A binder at this site on a YdhG-like domain-containing protein had to cover nonpolar side chains, spread over several helices and a loop, while accommodating the charged groups among them. Excluding water rewards the first kind of contact but penalizes the second unless polar partners are supplied.

Target sequence: MKSPWYEYLNKLDKEKRDIVVTILAIAKKHTLEPEETMSYGVPTLKSNGNYIIAVAAHKNHVGVYPFGEAPIIAVKHMLGDVKTSKGTICFPYNALPTEEQLAAIVAFNLNR

Starting antibody Fv: VH: EVQLVESGGGLVQPGGSLRLSCAASGFTLSKYGIHWVRQAPGKGLEWVGWILSQYGLNDYADSVKGRFTISADTSKNTAYLQMNSLRAEDTAVYYCARLNKYTSYWGQGTLVTVSS VL: DIQMTQSPSSLSASVGDRVTITCRASQDIYYFLAWYQQKPGKAPKLLIYSADKLESGVPSRFSGSGSGTDFTLTISSLQPEDFATYYCQQKLFTPKTFGQGTKVEIK

Here is the predicted structure of the unmutated complex.
């Protein structure tokens, strides 16, 4: 069964694709019973029907979408100067998300 | 001031158990990843495991998986390393550490000796 | 698991020498690498984080470089207090493995 992420990932240049794949793999490692899907054109992980995290590459940053403002507020103490907006955490390519940050977002959404 | 203090080390026989404590002060332990790192006498550093207890997260090195458990008690601001089925190769100084992007805080270590 | 290989295992040097230590990862870890200094009987001390960023309070004679799989720690002019063992650690994902260490000794 091919991944629902395949077409999105294939459109990315190699560097951005490798980064997005790495971030999604780390997030999936921490996601209980992960389901790979697409949401609003973005690679997404679900668990038991709940949206957990989505990841997209942009020109100057990686967007991490934790499906709501609540998970952003919950992990804000770990983000330092990383830019956030409503529903998005914007990680520059020179300041990629750490495993700890990704795991915290996933865990918050698994337990809310 | 951020501090971590390990305790509970000592001499234990092979097959035995021991629980180490990592008491934290100057920060809320449950909000940060707490790592256990060990160092056998005359050897290098070996990552043992970690906990991010606010989110219910643990992971362990393969060498200790199934034998060691990391937990935390938020009311005491303390993390624990429960070590079961101890072996001679588990003999080491055990450190707890708070590691982040900008800084690291380490305890002074506690010695565990596994010997007959 | 990601394996971290340091070279050399030990070296002898004099005060004022330039010292270079290398660390190689078994897969791409981007810049998720830290360098530590450890003196006998003491806990490790962070020197470099994110491959090339100097920790607060660490002298400027220490520098880190590299990304991907090959990383270097350099001490531009060795001082008496720099005789210690140095470790690299990958921080991409758990287990967050260390290199085997490099002991820097007085010549």
């Amino acid at each position: 069964m091919k991944s629902p992420w395949y077409e999105y990932l294939n459109k990315l240049d190699k560097e951005k694709r490798d980064i997005v794949v790495t971030i999604l793999a780390i997030a999936k490692k921490h996601t209980l019973e992960p389901e790979e899907t697409m949401s609003y054109g973005v690679p997404t992980l679900k668990s038991n029907g709940n949206y957990i995290i989505a990841v997209a590459a942009h020109k100057n940053h990686v967007g991490v979408y934790p499906f709501g403002e609540a998970p952003i507020i919950a992990v804000k103490h770990m983000l330092g100067d990383v830019k956030t907006s409503k529903g998005t955490i914007c990680f520059p390519y020179n300041a990629l998300p750490t495993e700890e940050q990704l795991a915290a977002i996933v865990a918050f959404n698994l337990n809310r | 001031e951020v501090q971590l203090v390990e305790s509970g080390g000592g001499l234990v026989q092979p097959g035995g158990s021991l629980r180490l404590s990592c008491a934290a002060s100057g920060f809320t332990l449950s909000k940060y990843g707490i790592h256990w790192v060990r160092q056998a006498p005359g050897k290098g550093l070996e990552w043992v495991g970690w906990i991010l207890s606010q989110y219910g997260l643990n992971d362990y090195a393969d060498s200790v998986k199934g034998r060691f458990t990391i937990s935390a008690d938020t009311s005491k601001n303390t993390a624990y390393l429960q070590m079961n089925s101890l072996r001679a190769e588990d003999t080491a100084v055990y450190y707890c550490a708070r590691l982040n992007k900008y800084t690291s805080y380490w305890g002074q270590g506690t010695l565990v000796t596994v010997s007959s | 698991d990601i394996q971290m290989t340091q070279s050399p295992s030990s070296l002898s040097a004099s005060v004022g020498d330039r010292v270079t230590i290398t660390c190689r990862a078994s897969q791409d870890i981007y810049y998720f690498l830290a360098w530590y200094q450890q003196k006998p009987g003491k806990a490790p001390k962070l020197l470099i984080y994110s491959a090339d960023k100097l920790e607060s309070g660490v002298p400027s004679r220490f520098s880190g470089s590299g990304s991907g799989t090959d990383f270097t720690l350099t001490i531009s002019s060795l001082q008496p207090e720099d005789f210690a063992t140095y470790y690299c650690q990958q921080k991409l994902f758990t287990p967050k493995t260390f290199g085997q260490g490099t002991k820097v000794e007085i010549k």

All structures were computed, and every outcome was a prediction from a modelled interface, not a measurement. Residues are numbered sequentially along each chain.

## Mutant 1

Once isoleucine in place of light-chain Leu92 and arginine in place of light-chain Lys96 were introduced, the Fv became a far weaker predicted binder. Leucine had rested against target Thr22 and Ile26, and lysine had formed salt bridges with target Glu99 and Glu100. The mutant could not be placed reliably, leaving its contacts unknown.

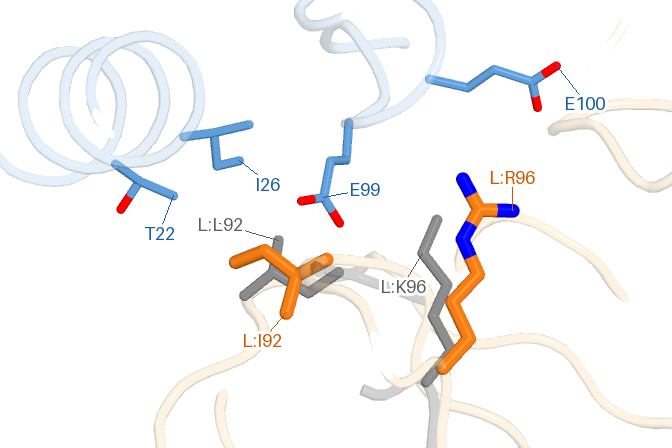
Light-chain Ile92 and Arg96 (new side chains orange, old gray) with target Thr22, Ile26, Glu99 and Glu100 (blue). The close-ups each come from a single predicted structure, whose polar contacts are dashed; only those that persist from model to model count as bonds in the text.

## Mutant 2

When the light chain received histidine in place of Tyr30 and isoleucine in place of Tyr31, predicted binding went down sharply. The first tyrosine had hydrogen-bonded to target Thr22, the second to the backbone of target Ala95 and Leu96. No dependable complex emerged, and the starting design remained the incumbent.

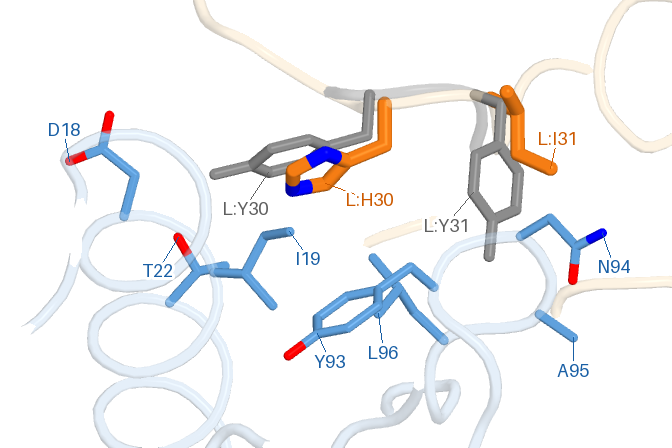
Light-chain His30 and Ile31, overlaid on the earlier pose, with target Thr22, Ala95 and Leu96.

## Mutant 3

The predicted effect of phenylalanine in place of heavy-chain Tyr55 and serine in place of light-chain Thr94 was favorable. The ring gave up a hydrogen bond to the backbone of target Ala74 but nestled against Ala74, Val75, Ala104 and Phe108, a patch that plausibly preferred a nonpolar partner. Serine kept hydrogen bonds to target Glu99, though not Lys29. Both edits were retained.

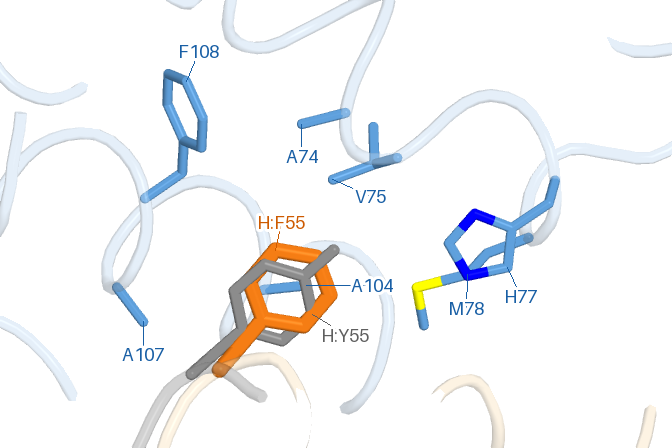
Heavy-chain Phe55 with target Ala74, Val75, Ala104 and Phe108.

## Mutant 4

With isoleucine in place of light-chain Phe93 and tyrosine in place of light-chain Lys96, predicted affinity rose. Isoleucine kept contact with target Lys29 but lost Ile26, while tyrosine replaced a salt bridge to target Glu99 with a hydrogen bond. Light-chain Ser94 gained bonds to target Lys29, and heavy-chain Asp59 no longer lay near target Glu99, perhaps easing repulsion. This mutant became the incumbent.

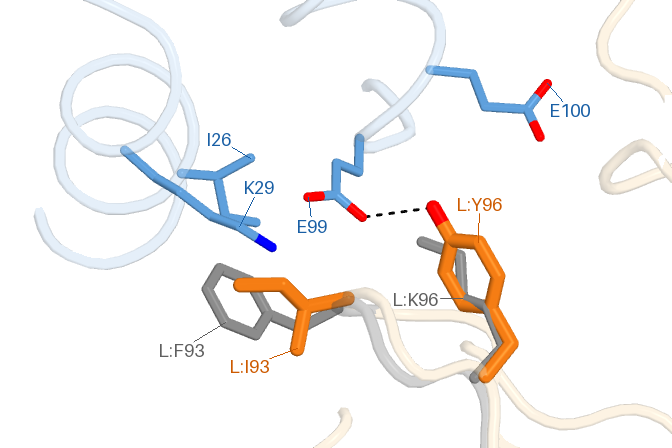
Light-chain Ile93 and Tyr96 with target Ile26, Lys29, Glu99 and Glu100.

## Mutant 5

Together, isoleucine in place of heavy-chain Gly33, tyrosine in place of heavy-chain Phe55, leucine in place of light-chain Tyr31 and methionine in place of light-chain Leu92 appeared to disfavor modelled binding strongly. The edits restored the ring hydroxyl by the nonpolar patch and removed the tyrosine bonded to the target loop. Without a trustworthy pose, the cause stayed unresolved.

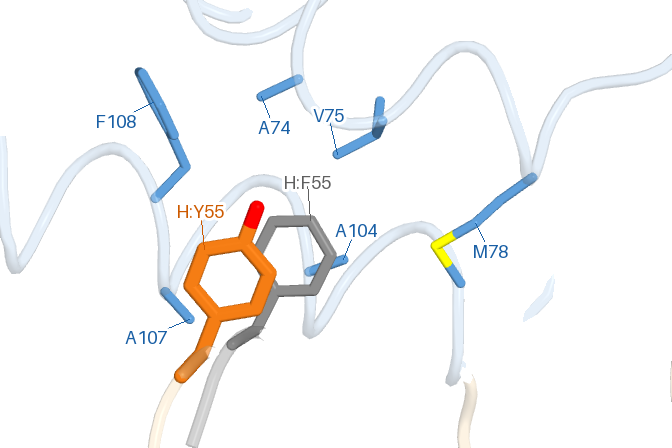
Heavy-chain Tyr55 with target Ala74, Val75, Ala104 and Phe108.

## Mutant 6

Given leucine in place of light-chain Phe32 and tyrosine in place of light-chain Ile93, binding was expected to be greatly diminished. Leucine still touched target Leu96 but lost Thr98, suggesting that a ring covered this loop better. Tyrosine met target Ile26 and Glu99 instead of Lys29, so either edit could have been responsible.

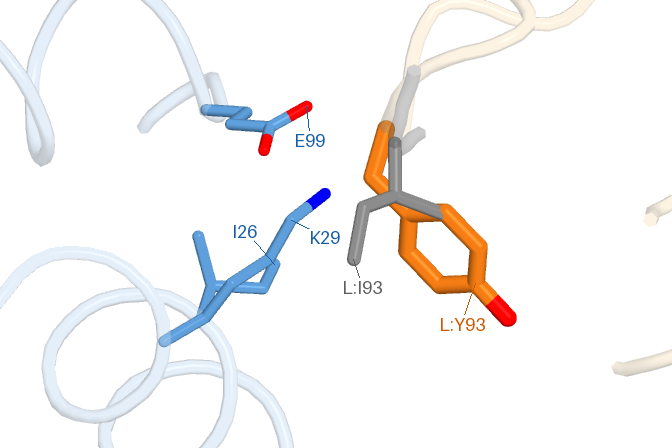
Light-chain Tyr93 with target Ile26, Lys29 and Glu99.

## Mutant 7

Once the heavy chain carried asparagine in place of Gly33, isoleucine in place of Leu57 and proline in place of Tyr102, and the light chain serine in place of Tyr31, predicted binding was neither tighter nor weaker. Asparagine reached target Glu100, isoleucine preserved contact with target Ala103 and Ala107, and proline, like its predecessor, had no lasting partner. Serine lost the contacts with the target loop, so gains and losses may have cancelled. The incumbent stood.

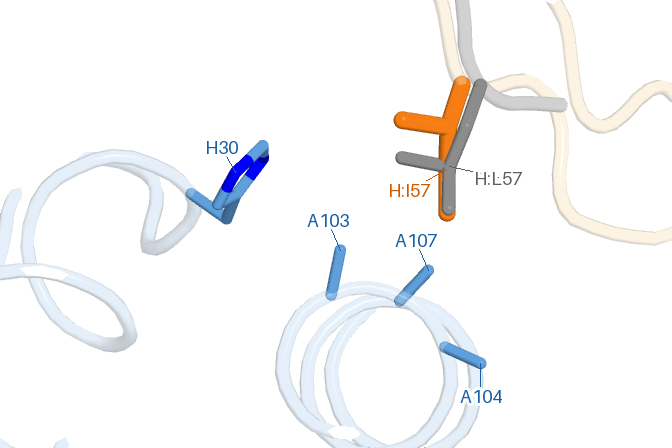
Heavy-chain Ile57 with target Ala103 and Ala107.

## Mutant 8

With arginine in place of each of heavy-chain Lys31, heavy-chain Lys101 and light-chain Tyr31, plus serine in place of heavy-chain Thr103, predicted binding went up. Heavy-chain Arg31 added a hydrogen bond to target His77, and Arg101 one to target Gln101, consistent with arginine's reach and multiple donors. The light-chain arginine retained only target Asn94, while heavy-chain position 103 made no steady contact before or after. All four edits were carried forward.

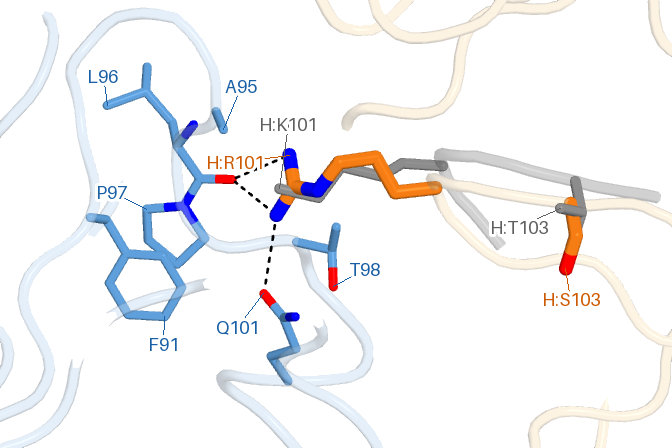
Heavy-chain Arg101 and Ser103 with target Ala95, Leu96 and Gln101.

## Mutant 9

The predicted effect of serine in place of light-chain Leu92 was severely detrimental. Leucine had only grazed target Thr22, Ile26 and Glu99, and serine still brushed the last two. These contacts did not explain so large a loss; leucine may have excluded water or supported its own loop.

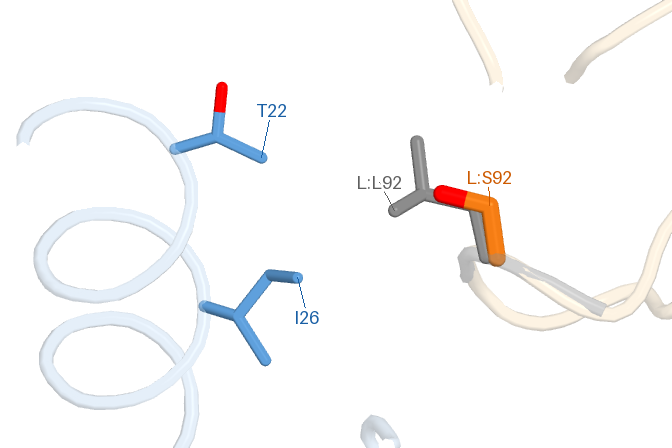
Light-chain Ser92 with target Thr22 and Ile26.

## Mutant 10

With methionine in place of heavy-chain Phe55 and tyrosine in place of light-chain Phe32, computed affinity fell steeply. Methionine touched target Ala104 and Ala107 but lost Ala74, Val75 and Phe108, suggesting that a flexible chain filled the patch poorly. Tyrosine gained a hydrogen bond to the backbone of target Pro97 but lost Thr98.

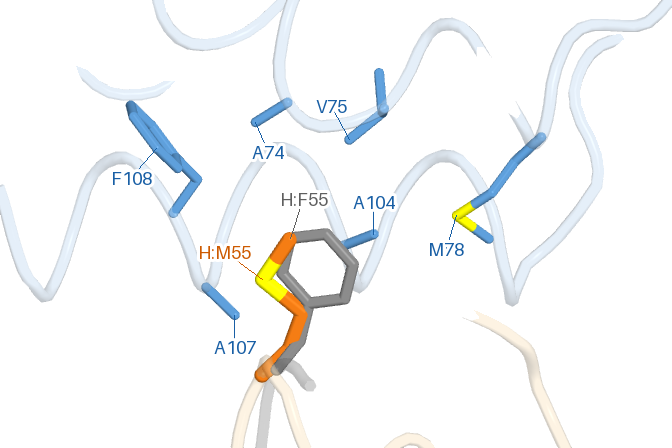
Heavy-chain Met55 with target Ala74, Val75, Ala104, Ala107 and Phe108.

## Mutant 11

As a pair, isoleucine in place of heavy-chain Arg31 and tryptophan in place of light-chain Leu92 appeared to disfavor predicted binding heavily. Isoleucine could not reproduce arginine's side-chain hydrogen bond to target His77, and tryptophan may have crowded target Thr22 and Ile26. The pose was too uncertain to settle either explanation.

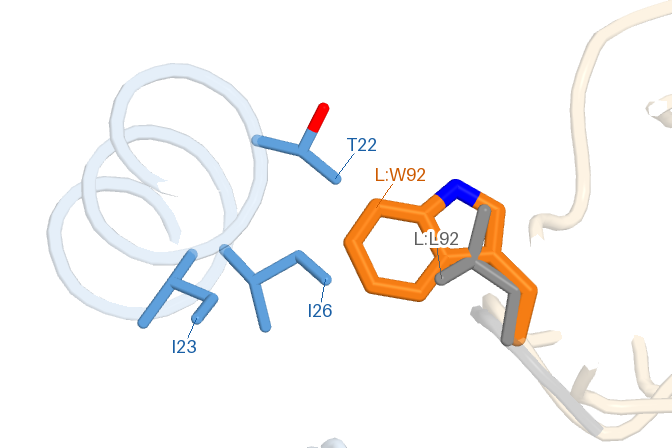
Light-chain Trp92, overlaid on the earlier pose, with target Thr22, Ile23 and Ile26.

## Mutant 12

Given isoleucine in place of heavy-chain Leu99 and serine in place of heavy-chain Arg101, expected binding was diminished. Isoleucine, like leucine, scarcely reached target Glu100. Arginine had engaged target Ala95, Leu96 and Gln101, whereas the short serine merely skimmed Thr98, making it the likelier cause.

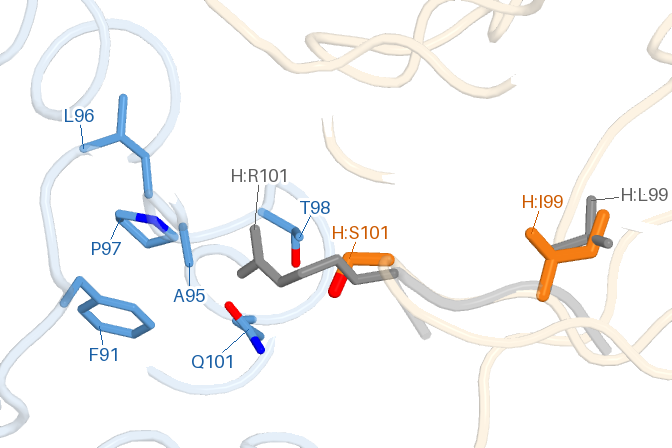
Heavy-chain Ser101 and Ile99 with target Ala95, Leu96, Thr98 and Gln101.

## Mutant 13

Once the heavy chain took arginine in place of Gly33 and methionine in place of Leu57, and the light chain phenylalanine in place of Tyr30 and leucine in place of Phe32, predicted binding became far weaker. The edits added bulk near target Glu100, altered the partner of Ala103, and removed both the hydroxyl bonded to target Thr22 and the ring over Pro97. No reliable complex was available to apportion blame.

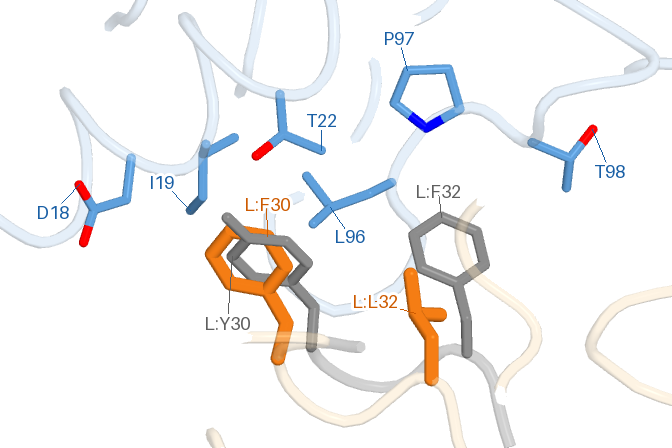
Light-chain Phe30 and Leu32 with target Asp18, Thr22, Leu96 and Pro97.

## Mutant 14

When serine was put in place of heavy-chain Gly33, predicted binding went up. Glycine had hardly met target Glu100, whereas serine hydrogen-bonded to it, probably supplying a compact donor for the carboxylate. Light-chain Ser94 regained a bond to target Glu99, although heavy-chain Arg101 lost its bond to target Gln101. The edit was kept.

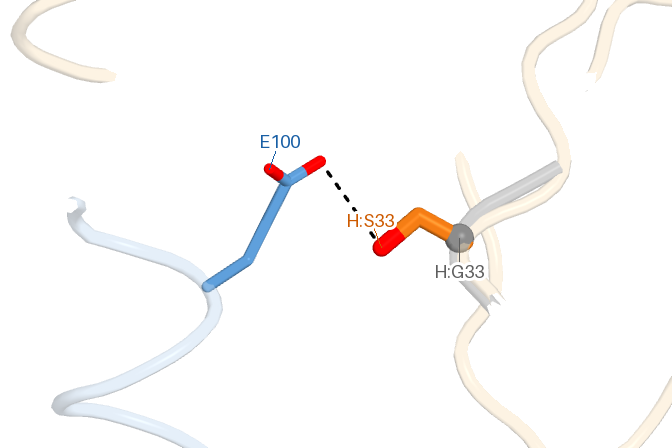
Heavy-chain Ser33 with target Glu100.

## Mutant 15

The predicted effect of phenylalanine in place of heavy-chain Leu52 and glycine in place of light-chain Ser94 was about neutral. Phenylalanine lay against target Met78, as leucine had. Glycine lost the side-chain bonds to target Lys29 and Glu99 but kept the backbone bond to Glu99, suggesting that the hydroxyl was dispensable or its loss offset. Neither edit was adopted.

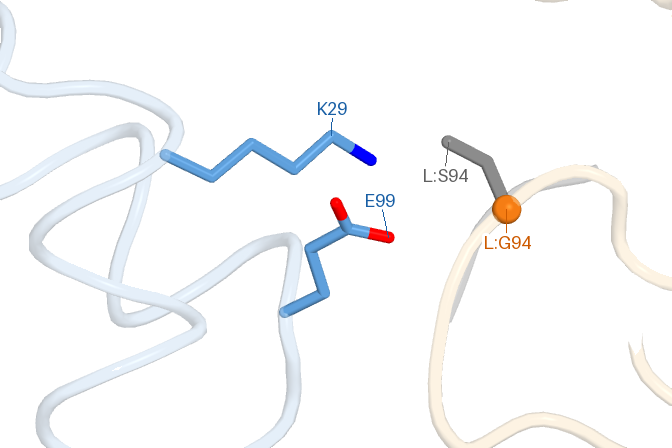
Light-chain Gly94 with target Lys29 and Glu99.

## What the site favored

Mutant 14 was the best design overall, with predicted binding far better than at the start.

Final sequence: VH: EVQLVESGGGLVQPGGSLRLSCAASGFTLSRYSIHWVRQAPGKGLEWVGWILSQFGLNDYADSVKGRFTISADTSKNTAYLQMNSLRAEDTAVYYCARLNRYSSYWGQGTLVTVSS VL: DIQMTQSPSSLSASVGDRVTITCRASQDIYRFLAWYQQKPGKAPKLLIYSADKLESGVPSRFSGSGSGTDFTLTISSLQPEDFATYYCQQKLISPYTFGQGTKVEIK

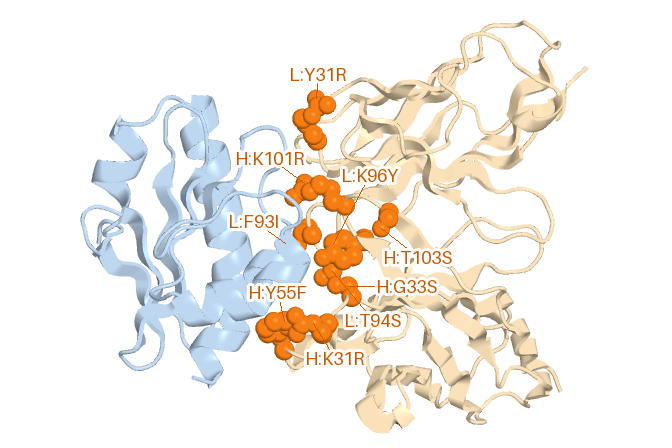
The final complex, with the target pale blue, the binder pale orange and side chains differing from the start as orange spheres.

The predictions favored nonpolar cover from heavy-chain Phe55 around target Val75 and Phe108, light-chain Phe32 over target Leu96 to Thr98, and light-chain Leu92 beside target Ile26. They also favored hydrogen-bond donors: heavy-chain Ser33 for target Glu100, heavy-chain Arg31 and Arg101 for target His77 and the Leu96 backbone, and light-chain Tyr30 and Tyr96 for target Thr22 and Glu99.

They argued against serine at light-chain position 92 and, less firmly, against losing the rings at heavy-chain 55 and light-chain 32, replacing light-chain Tyr30, shortening heavy-chain Arg101, or putting isoleucine or arginine at heavy-chain 33. Only the serines at heavy-chain 33 and light-chain 92 were tested alone; the other preferences were inferred from combined edits.